# Reading a nanobody interface with arsenate reductase

The target is arsenate reductase from Bacillota, possibly a single domain of it: MNIQIFGKSKCFDTKKAERYFKERRISFQSVDLLKYGISPGELKSVKNAVGLDALIDARHPDAALLTYLAYEEDKLEKLLEVPRLLKTPIVRNGRQATVGYCPEIWKDWS

The starting binder is a nanobody of 126 residues: QVQLVESGGGLVQAGGSLRLSCAASGRISKLWIMGWYRQAPGKQRELVAAINYYGFTGYGDFVKGRFTISRGNAKNTVYLQMNSLSVEDTAVYYCAADPDGFGPIDSVTEEDFDYWGQGTQVTVSS

Co-folded model of the target and the binder:
Amino acid sequence: MNIQIFGKSKCFDTKKAERYFKERRISFQSVDLLKYGISPGELKSVKNAVGLDALIDARHPDAALLTYLAYEEDKLEKLLEVPRLLKTPIVRNGRQATVGYCPEIWKDWS
Amino acid sequence: QVQLVESGGGLVQAGGSLRLSCAASGRISKLWIMGWYRQAPGKQRELVAAINYYGFTGYGDFVKGRFTISRGNAKNTVYLQMNSLSVEDTAVYYCAADPDGFGPIDSVTEEDFDYWGQGTQVTVSS
Repeated sequence: MNIQIFGKSKCFDTKKAERYFKERRISFQSVDLLKYGISPGELKSVKNAVGLDALIDARHPDAALLTYLAYEEDKLEKLLEVPRLLKTPIVRNGRQATVGYCPEIWKDWS
Repeated sequence: QVQLVESGGGLVQAGGSLRLSCAASGRISKLWIMGWYRQAPGKQRELVAAINYYGFTGYGDFVKGRFTISRGNAKNTVYLQMNSLSVEDTAVYYCAADPDGFGPIDSVTEEDFDYWGQGTQVTVSS
């Protein structure tokens, strides 16, 4: 397993995800999404696994900015520029990924 | 569009230390992975160390805790502190960068790096 967790410090589900892997003694890399962002290659891989709509924090006031963009690539570029619009936690295991607190999926990862 | 320039190489006695620096210039906002490779005469080029934008690091097995990679994200700089140097560390050291940052740092391969410096010679004398 090769776990990365992209999260926000004020996101409760990010803390729950970190606790899930820590309690199971699974090592992980935790990234403060608001401080560092996420790389283009990593975000594209997550989008391929979960779909674009799952990446977007629809509750964020600025999420409407994405509705004016016609193309998926442009939406991805905006998400890279404004990481606050990403739903957290983003949890990766190589090419596998989830968005949100998903212990039922993580338990089956190898 | 990106140029990498190494500095800090030279001649050092065995047991000594050197600090290599690499500065990126050109039209780029972030270099998601930066690293150091080395090539001794007659040998394949090999990973010394890599660091991603988040601060996670990976090292070649031969490093054995003697070297430390670090980076300055604001200036796209990367550093290699080399301690306890031996003659086997004699090589040309290359700075490398990947602007896309795919995958965890421990899965990085030489082919992931798009940009390479010209290299700086490190020579360790007994």

The site centres on a target loop, G37, I38 and S39, flanked by helical residues that include Y36, P40, G41, E42 and S45. Nearby target strands contribute Q4, F6, Q29, S30, V31 and R92, while N2 and R95 lie in other loops. Numbering runs sequentially along each chain and follows no antibody scheme.

The nanobody meets this surface with its three binding loops, CDR1, CDR2 and CDR3. Each step compares a variant with the parent sequence, meaning the best design up to that point. All structures here are computed, and every outcome comes from comparing predicted interfaces, with nothing measured.

## Step 1: D106F

How should the D106F variant rank against the parent sequence in binding the target?

Prediction: Below it.

In CDR3, binder D106 makes a hydrogen bond with target N2. Phenylalanine still rests against N2 but cannot make that bond, and a bulky hydrophobic ring is probably a poor partner for the polar amide. The parent sequence keeps D106.

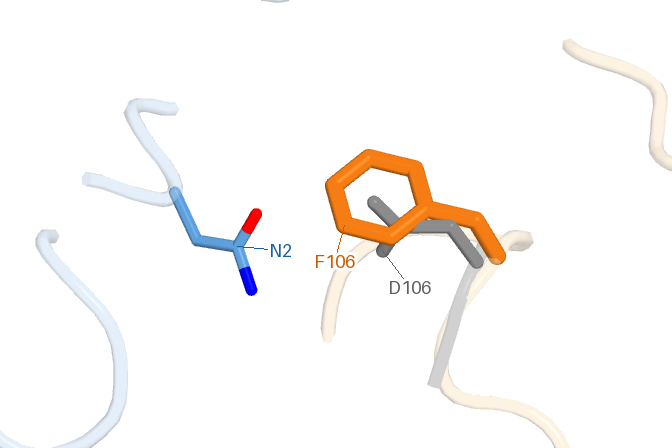
D106F beside target N2, with the old side chain in gray, the new one in orange and the target in blue. Dashes in these pictures mark polar contacts in a single prediction; only those that persist from model to model count as bonds in the text.

## Step 2: Y54L

Would you call Y54L a gain or a loss for binding?

Prediction: Seemingly a large loss.

Binder Y54, in CDR2, lies against target F6, V31, Y36 and E42, and hydrogen-bonds to E42 and the backbone of S39. Leucine is hydrophobic but offers neither an aromatic ring nor a hydroxyl, which may be why the variant cannot be placed reliably on the target. Y54 stays.

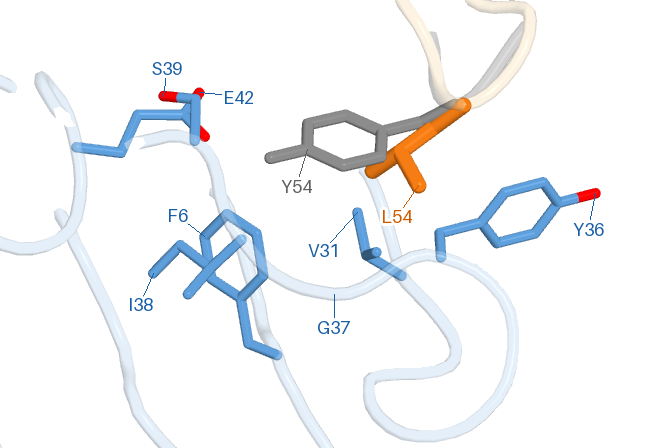
Y54L laid onto the earlier design's pose, near target F6, V31, Y36, S39 and E42.

## Step 3: Y54V

Briefly, what does Y54V do to binding?

Prediction: Impairs it severely.

Valine is shorter than leucine and branches close to the backbone. It presumably cannot span the space that binder Y54 fills among target F6, V31 and Y36, and it has no polar group for E42. No dependable binding arrangement emerges, and the mutation is dropped.

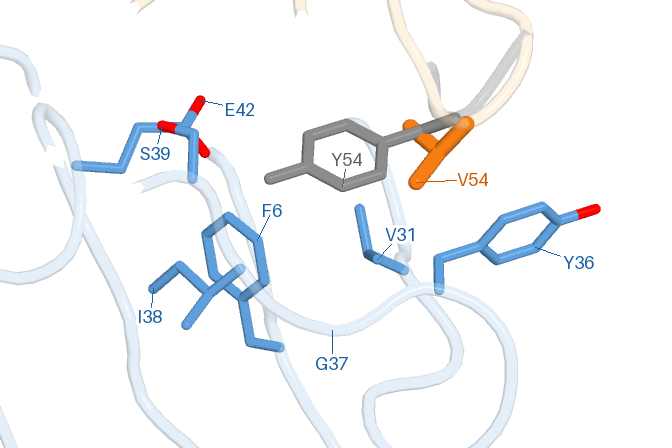
Y54V superimposed on the earlier design's pose, with target F6, V31, Y36 and E42 among the residues shown.

## Step 4: Y53V

Is Y53V likely to reinforce the interaction with the target?

Prediction: No, it likely undermines it.

The neighbouring CDR2 tyrosine, Y53, leans on target Y36. A small valine may give up that aromatic contact, although the variant's placement is too uncertain to show what replaces it. The predicted penalty is clear but smaller than those at binder position 54. Y53 is retained.

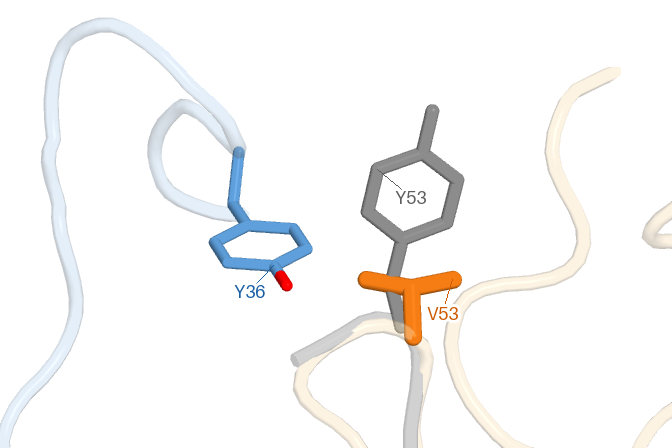
Y53V next to target Y36.

## Step 5: W32Y

Up, down or flat: where does W32Y take binding?

Prediction: Far down.

Binder W32, in CDR1, covers target I38, S39 and P40. Tyrosine is also aromatic, yet the variant has no trustworthy modelled position. The broad double ring of tryptophan may cover this stretch in a way that a single ring cannot. The parent sequence is unchanged.

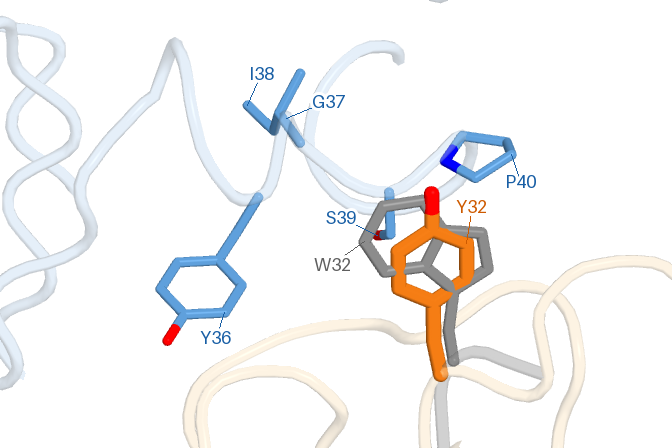
W32Y alongside the target stretch from Y36 to P40.

## Step 6: W32Q

Where does W32Q belong relative to the parent sequence in binding?

Prediction: Far below it.

Glutamine can donate a hydrogen bond, as tryptophan can, but the modelled role of binder W32 is to lie against target I38, S39 and P40. A flexible polar chain seems a poor substitute for that flat surface. The complex is left uncertain, and W32 stays.

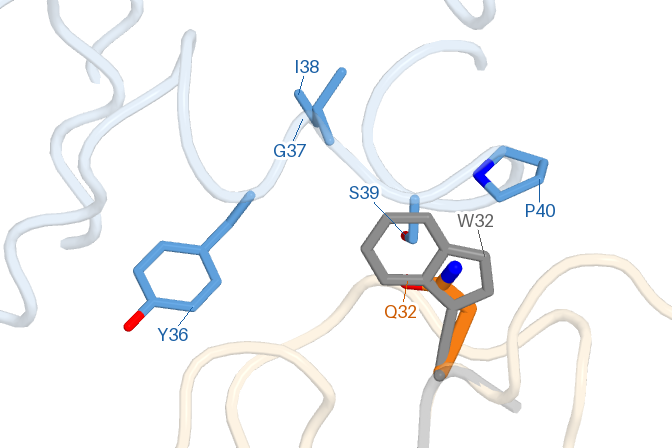
W32Q placed on the earlier design's pose, beside target Y36 through P40.

## Step 7: G58H

In your view, is G58H a gain or a loss for binding?

Prediction: Seemingly a gain.

Neither glycine nor histidine at this CDR2 position keeps a consistent contact with the target. Elsewhere, binder S107 gains a hydrogen bond to target N2. Replacing a flexible glycine might adjust how the loops sit, but the local contacts do not explain the result. G58H joins the parent sequence.

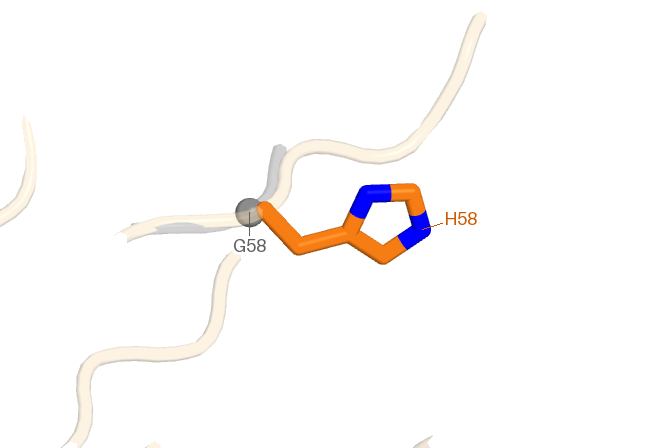
G58H, with no target residue near enough to be drawn.

## Step 8: F102E

In short, how does F102E affect binding?

Prediction: Impairs it greatly.

Binder F102, in CDR3, sits against G41 and S45 on a target helix. Such small residues leave room for a ring to approach closely, whereas glutamate would plausibly pay a price for shedding water there. The variant finds no convincing position on the target and is set aside.

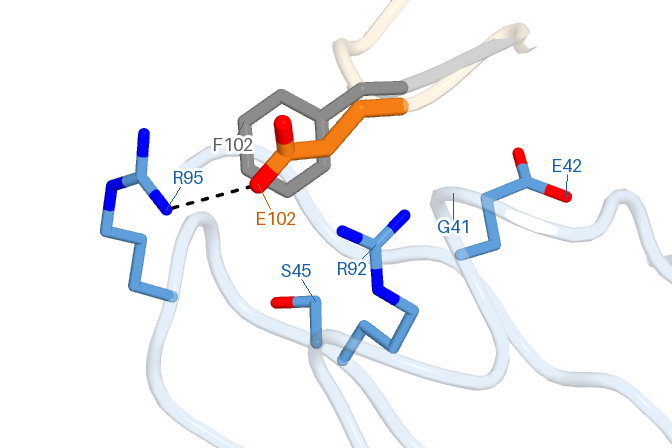
F102E among target G41, E42, S45, R92 and R95.

## Step 9: G103S

Should we expect G103S to reinforce the interaction?

Prediction: Yes, it is likely reinforced.

Binder G103, in CDR3, only grazes target Q4, E42 and R92, and serine has no lasting target contact of its own. However, the side chain of binder D100 gains a hydrogen bond to the backbone of target G41. Serine allows fewer backbone shapes than glycine, so it may help by steadying the loop. G103S is carried forward alongside G58H.

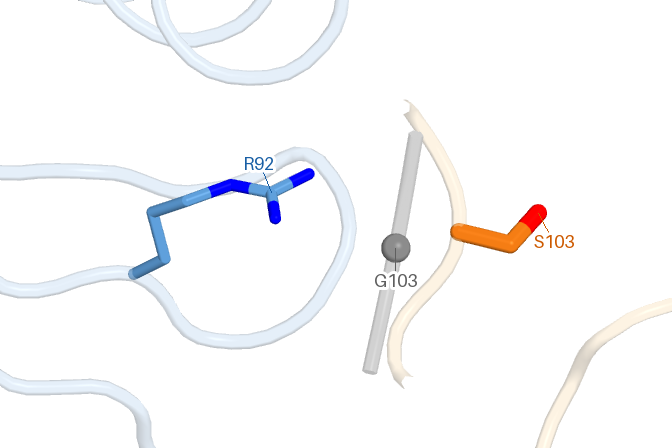
G103S near target R92.

## Step 10: Y54H

Does binding go up, go down or stay flat with Y54H?

Prediction: Sharply down.

Histidine is both aromatic and polar, but the variant still lacks a reliable placement. Its smaller ring probably cannot do what binder Y54 does, touching target F6, V31 and Y36 while reaching S39 and E42 for hydrogen bonds. The tyrosine remains.

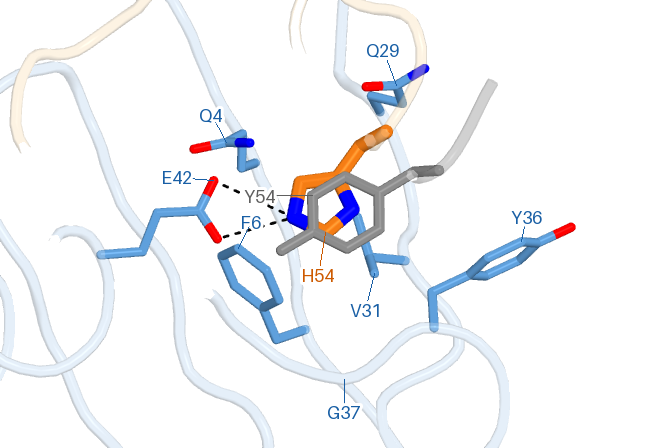
Y54H with target Q4, F6, Q29, V31, Y36, G37 and E42.

## Step 11: W32A

How should W32A rank against the parent sequence as a binder?

Prediction: Far below it.

Alanine cuts the binder's side chain back to a methyl group, removing the rings that meet target I38, S39 and P40. The modelled complex becomes unreliable, as we might expect if W32 anchors CDR1 to the target. The mutation is not kept.

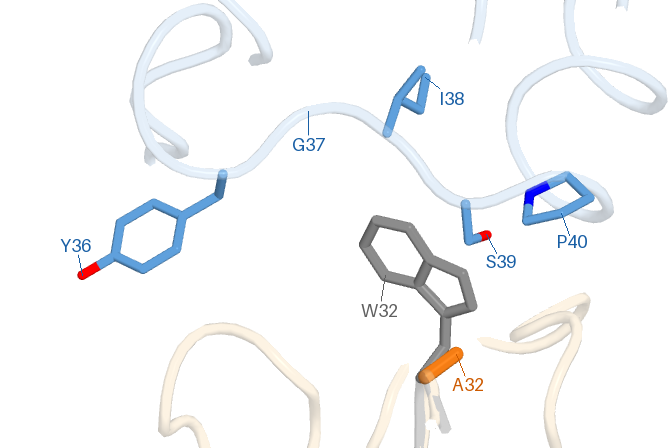
W32A overlaid on the earlier design's pose, facing target Y36 through P40.

## Step 12: W32Y

With G58H+G103S now in the parent sequence, would you call W32Y a gain or a loss for binding?

Prediction: Seemingly a large loss again.

This time the variant can be placed, and binder Y32 touches the same target residues as W32: I38, S39 and P40. The list of neighbours therefore does not explain the loss. Tryptophan may simply cover them more fully or fit them more closely, and it is retained.

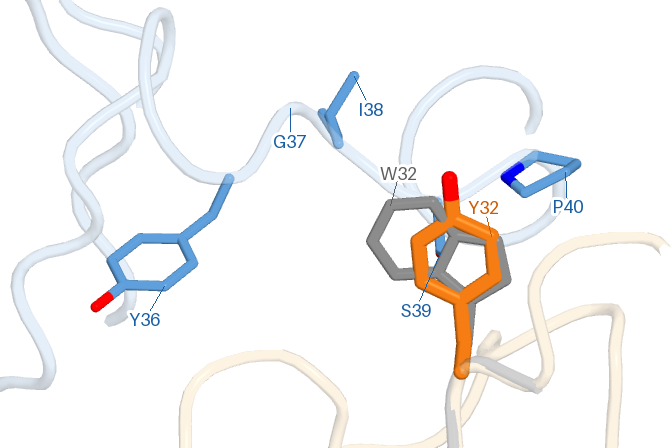
W32Y with target Y36, G37, I38, S39 and P40.

## Step 13: K30Y

Briefly, what about K30Y and binding?

Prediction: Impairs it severely.

Binder K30, in CDR1, makes only glancing contact with target Y36, and tyrosine establishes no regular contact in its place. So small a difference does not account for so large a predicted loss. An effect on the shape of CDR1, which also carries W32, is one possibility. K30 stays.

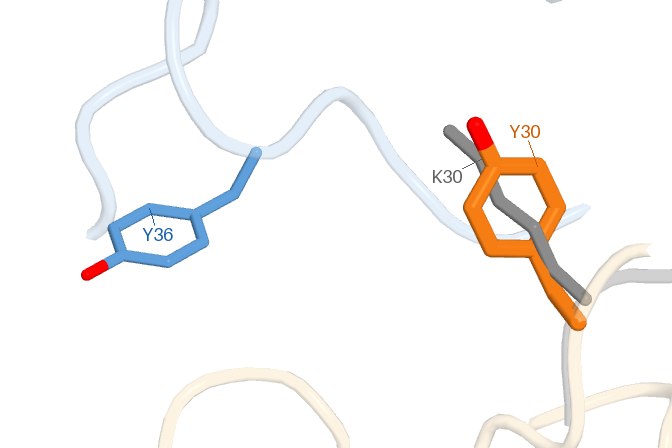
K30Y in the vicinity of target Y36.

## Step 14: D100R

Is the interaction likely to be strengthened by D100R?

Prediction: No, it is likely weakened.

The backbone of binder D100, in CDR3, hydrogen-bonds to target S39 and G41, and arginine preserves those bonds. What disappears is the side-chain bond to the backbone of G41. A short carboxylate is well suited to accepting a bond from a backbone NH, while arginine's side chain is a donor, which probably explains the difference. D100 is kept.

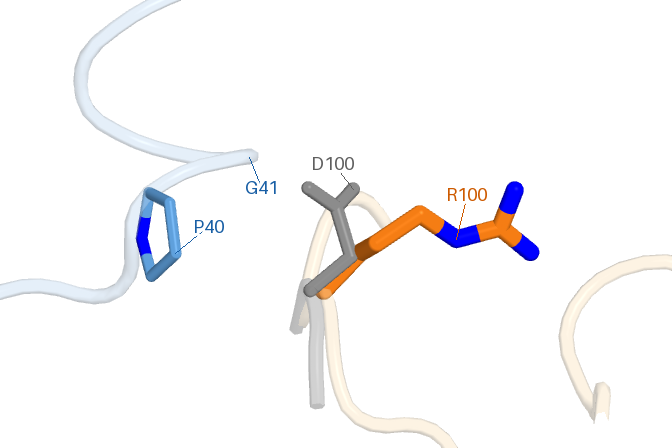
D100R beside target P40 and G41.

## Step 15: F102D

Up, down or flat: how does F102D move binding?

Prediction: Far down.

In the current parent sequence, binder F102 rests on target G41 and S45, and its backbone hydrogen-bonds to target R92. Aspartate still touches G41 and forms a salt bridge with R92, but it loses the S45 contact and that backbone bond. Binder D100 also loses its side-chain bond to G41. The new charge pair apparently cannot make up for the ring, so F102 remains.

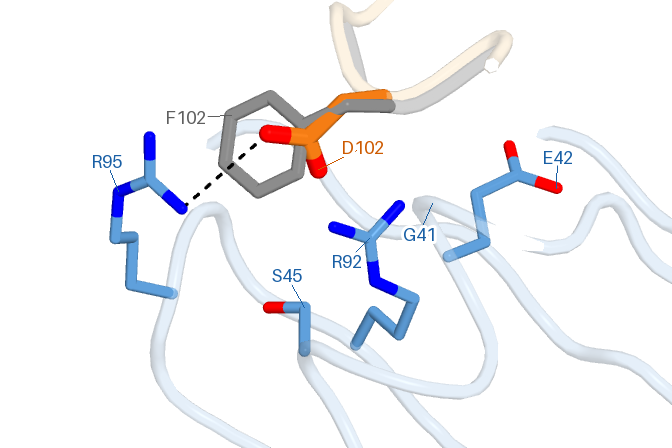
F102D surrounded by target G41, E42, S45, R92 and R95.

## Step 16: Y54I

Where would you rank Y54I against the parent sequence for binding?

Prediction: Far below it.

Like leucine, valine and histidine, isoleucine leaves the binder without a well-defined position. Together these variants suggest that, in the parent sequences so far, position 54 needs both a long aromatic side chain against target F6, V31 and Y36 and a hydroxyl for S39 and E42. Y54 stays.

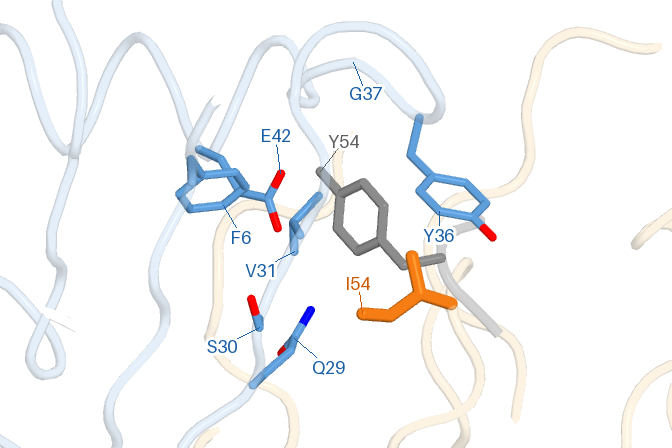
Y54I with target F6, Q29, S30, V31, Y36, G37 and E42.

## Step 17: W32N

Do you take W32N to be a gain or a loss for binding?

Prediction: Seemingly a heavy loss.

Asparagine is small and polar, with little surface to offer target I38, S39 and P40 in place of binder W32. As with glutamine, no credible complex results, again suggesting that broad coverage matters here. The parent sequence stands.

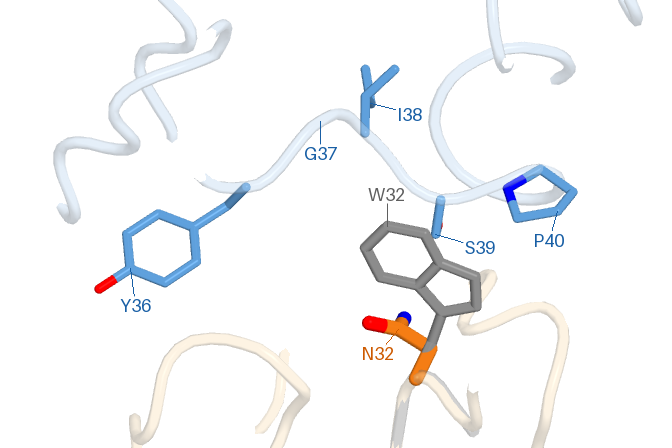
W32N mapped onto the earlier design's pose, next to target Y36 through P40.

## Step 18: N52R+D106N

In brief, what does N52R+D106N do to binding?

Prediction: Improves it.

Binder N52, in CDR2, has no persistent target contact, whereas the longer, positively charged arginine forms a salt bridge with target E42 and a hydrogen bond to the backbone of target G37. In CDR3, N106 gives up the aspartate's hydrogen bond to target N2 and merely brushes N2 and Q29.

Other CDR2 contacts shift too. Binder F56 gains contact with target V31 and Y36, while binder Y54 loses target F6, V31 and its bond to the S39 backbone. The arginine offers a plausible explanation for the predicted gain, but neither mutation is tried alone, so the credit belongs to the pair. Both enter the parent sequence.

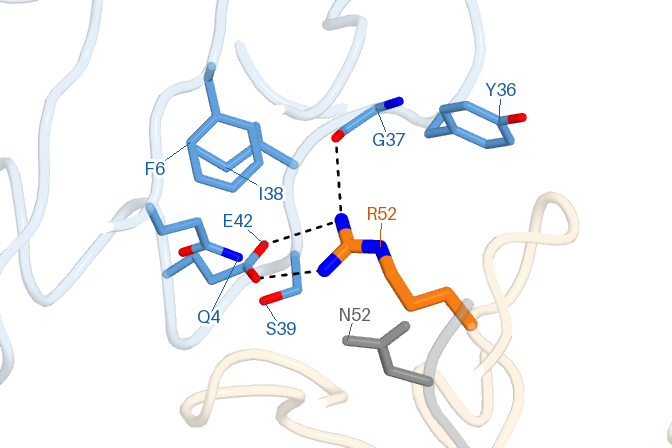
N52R with target Q4, F6, Y36 through S39, and E42.

## Step 19: I105Q

Is I105Q likely to reinforce the interaction with the target?

Prediction: No, it likely undermines it badly.

Binder I105, in CDR3, has only marginal contact with target Q29. Glutamine lies against target N2 and hydrogen-bonds to it. Binder R52 and F56 also gain contacts with target F6 and S30, respectively, while binder P104 loses its contact with target Q4. A less favorable CDR3 shape might outweigh the additions, but the contacts alone do not explain a loss this large. I105 is retained.

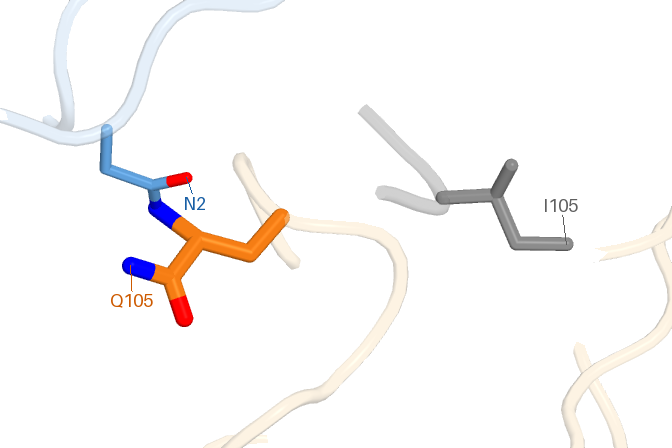
I105Q beside target N2, with the old binder laid onto the new pose.

## The resulting design

The best design overall carries N52R+G58H+G103S+D106N: QVQLVESGGGLVQAGGSLRLSCAASGRISKLWIMGWYRQAPGKQRELVAAIRYYGFTHYGDFVKGRFTISRGNAKNTVYLQMNSLSVEDTAVYYCAADPDGFSPINSVTEEDFDYWGQGTQVTVSS

It ranks far above the starting nanobody in predicted binding, and its interface is modelled with confidence.

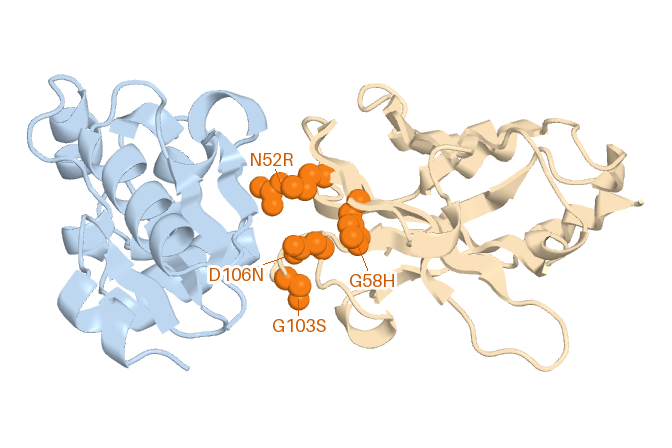
The whole final complex, with the target in pale blue, the binder in pale orange and the side chains that differ from the start as orange spheres.

## What does this target want from a binder?

The predictions favor a large aromatic side chain in each binding loop. In CDR1 it is tryptophan at 32, spread over target I38, S39 and P40. In CDR3 it is phenylalanine at 102, against target G41, S45 and, in the final design, R95. In CDR2 it is tyrosine at 54, with tyrosine also preferred over valine at 53. All the Y54 replacements precede N52R+D106N, however, and in the final design Y54 rests only on target Y36, while binder F56 covers target Q29, V31 and Y36.

Around these rings, the favored design places polar groups. The binder backbone at D100 and G101 bonds to target S39, and that of D100 also to G41, with aspartate preferred over arginine at 100. Binder R52, introduced together with N106, reaches target E42 and G37, while binder S107 bonds to target N2. Histidine at binder position 58 and serine at 103 are favored over glycine, probably for indirect reasons.

On the binder, the predictions argue against shrinking W32 or Y54, putting an acid at 102, or putting phenylalanine at 106. They also favor keeping K30 and I105 over the replacements tried, although both scarcely meet the target. A new hydrogen bond or salt bridge is not enough to improve predicted binding, and has to be weighed against the fit that the mutation gives up.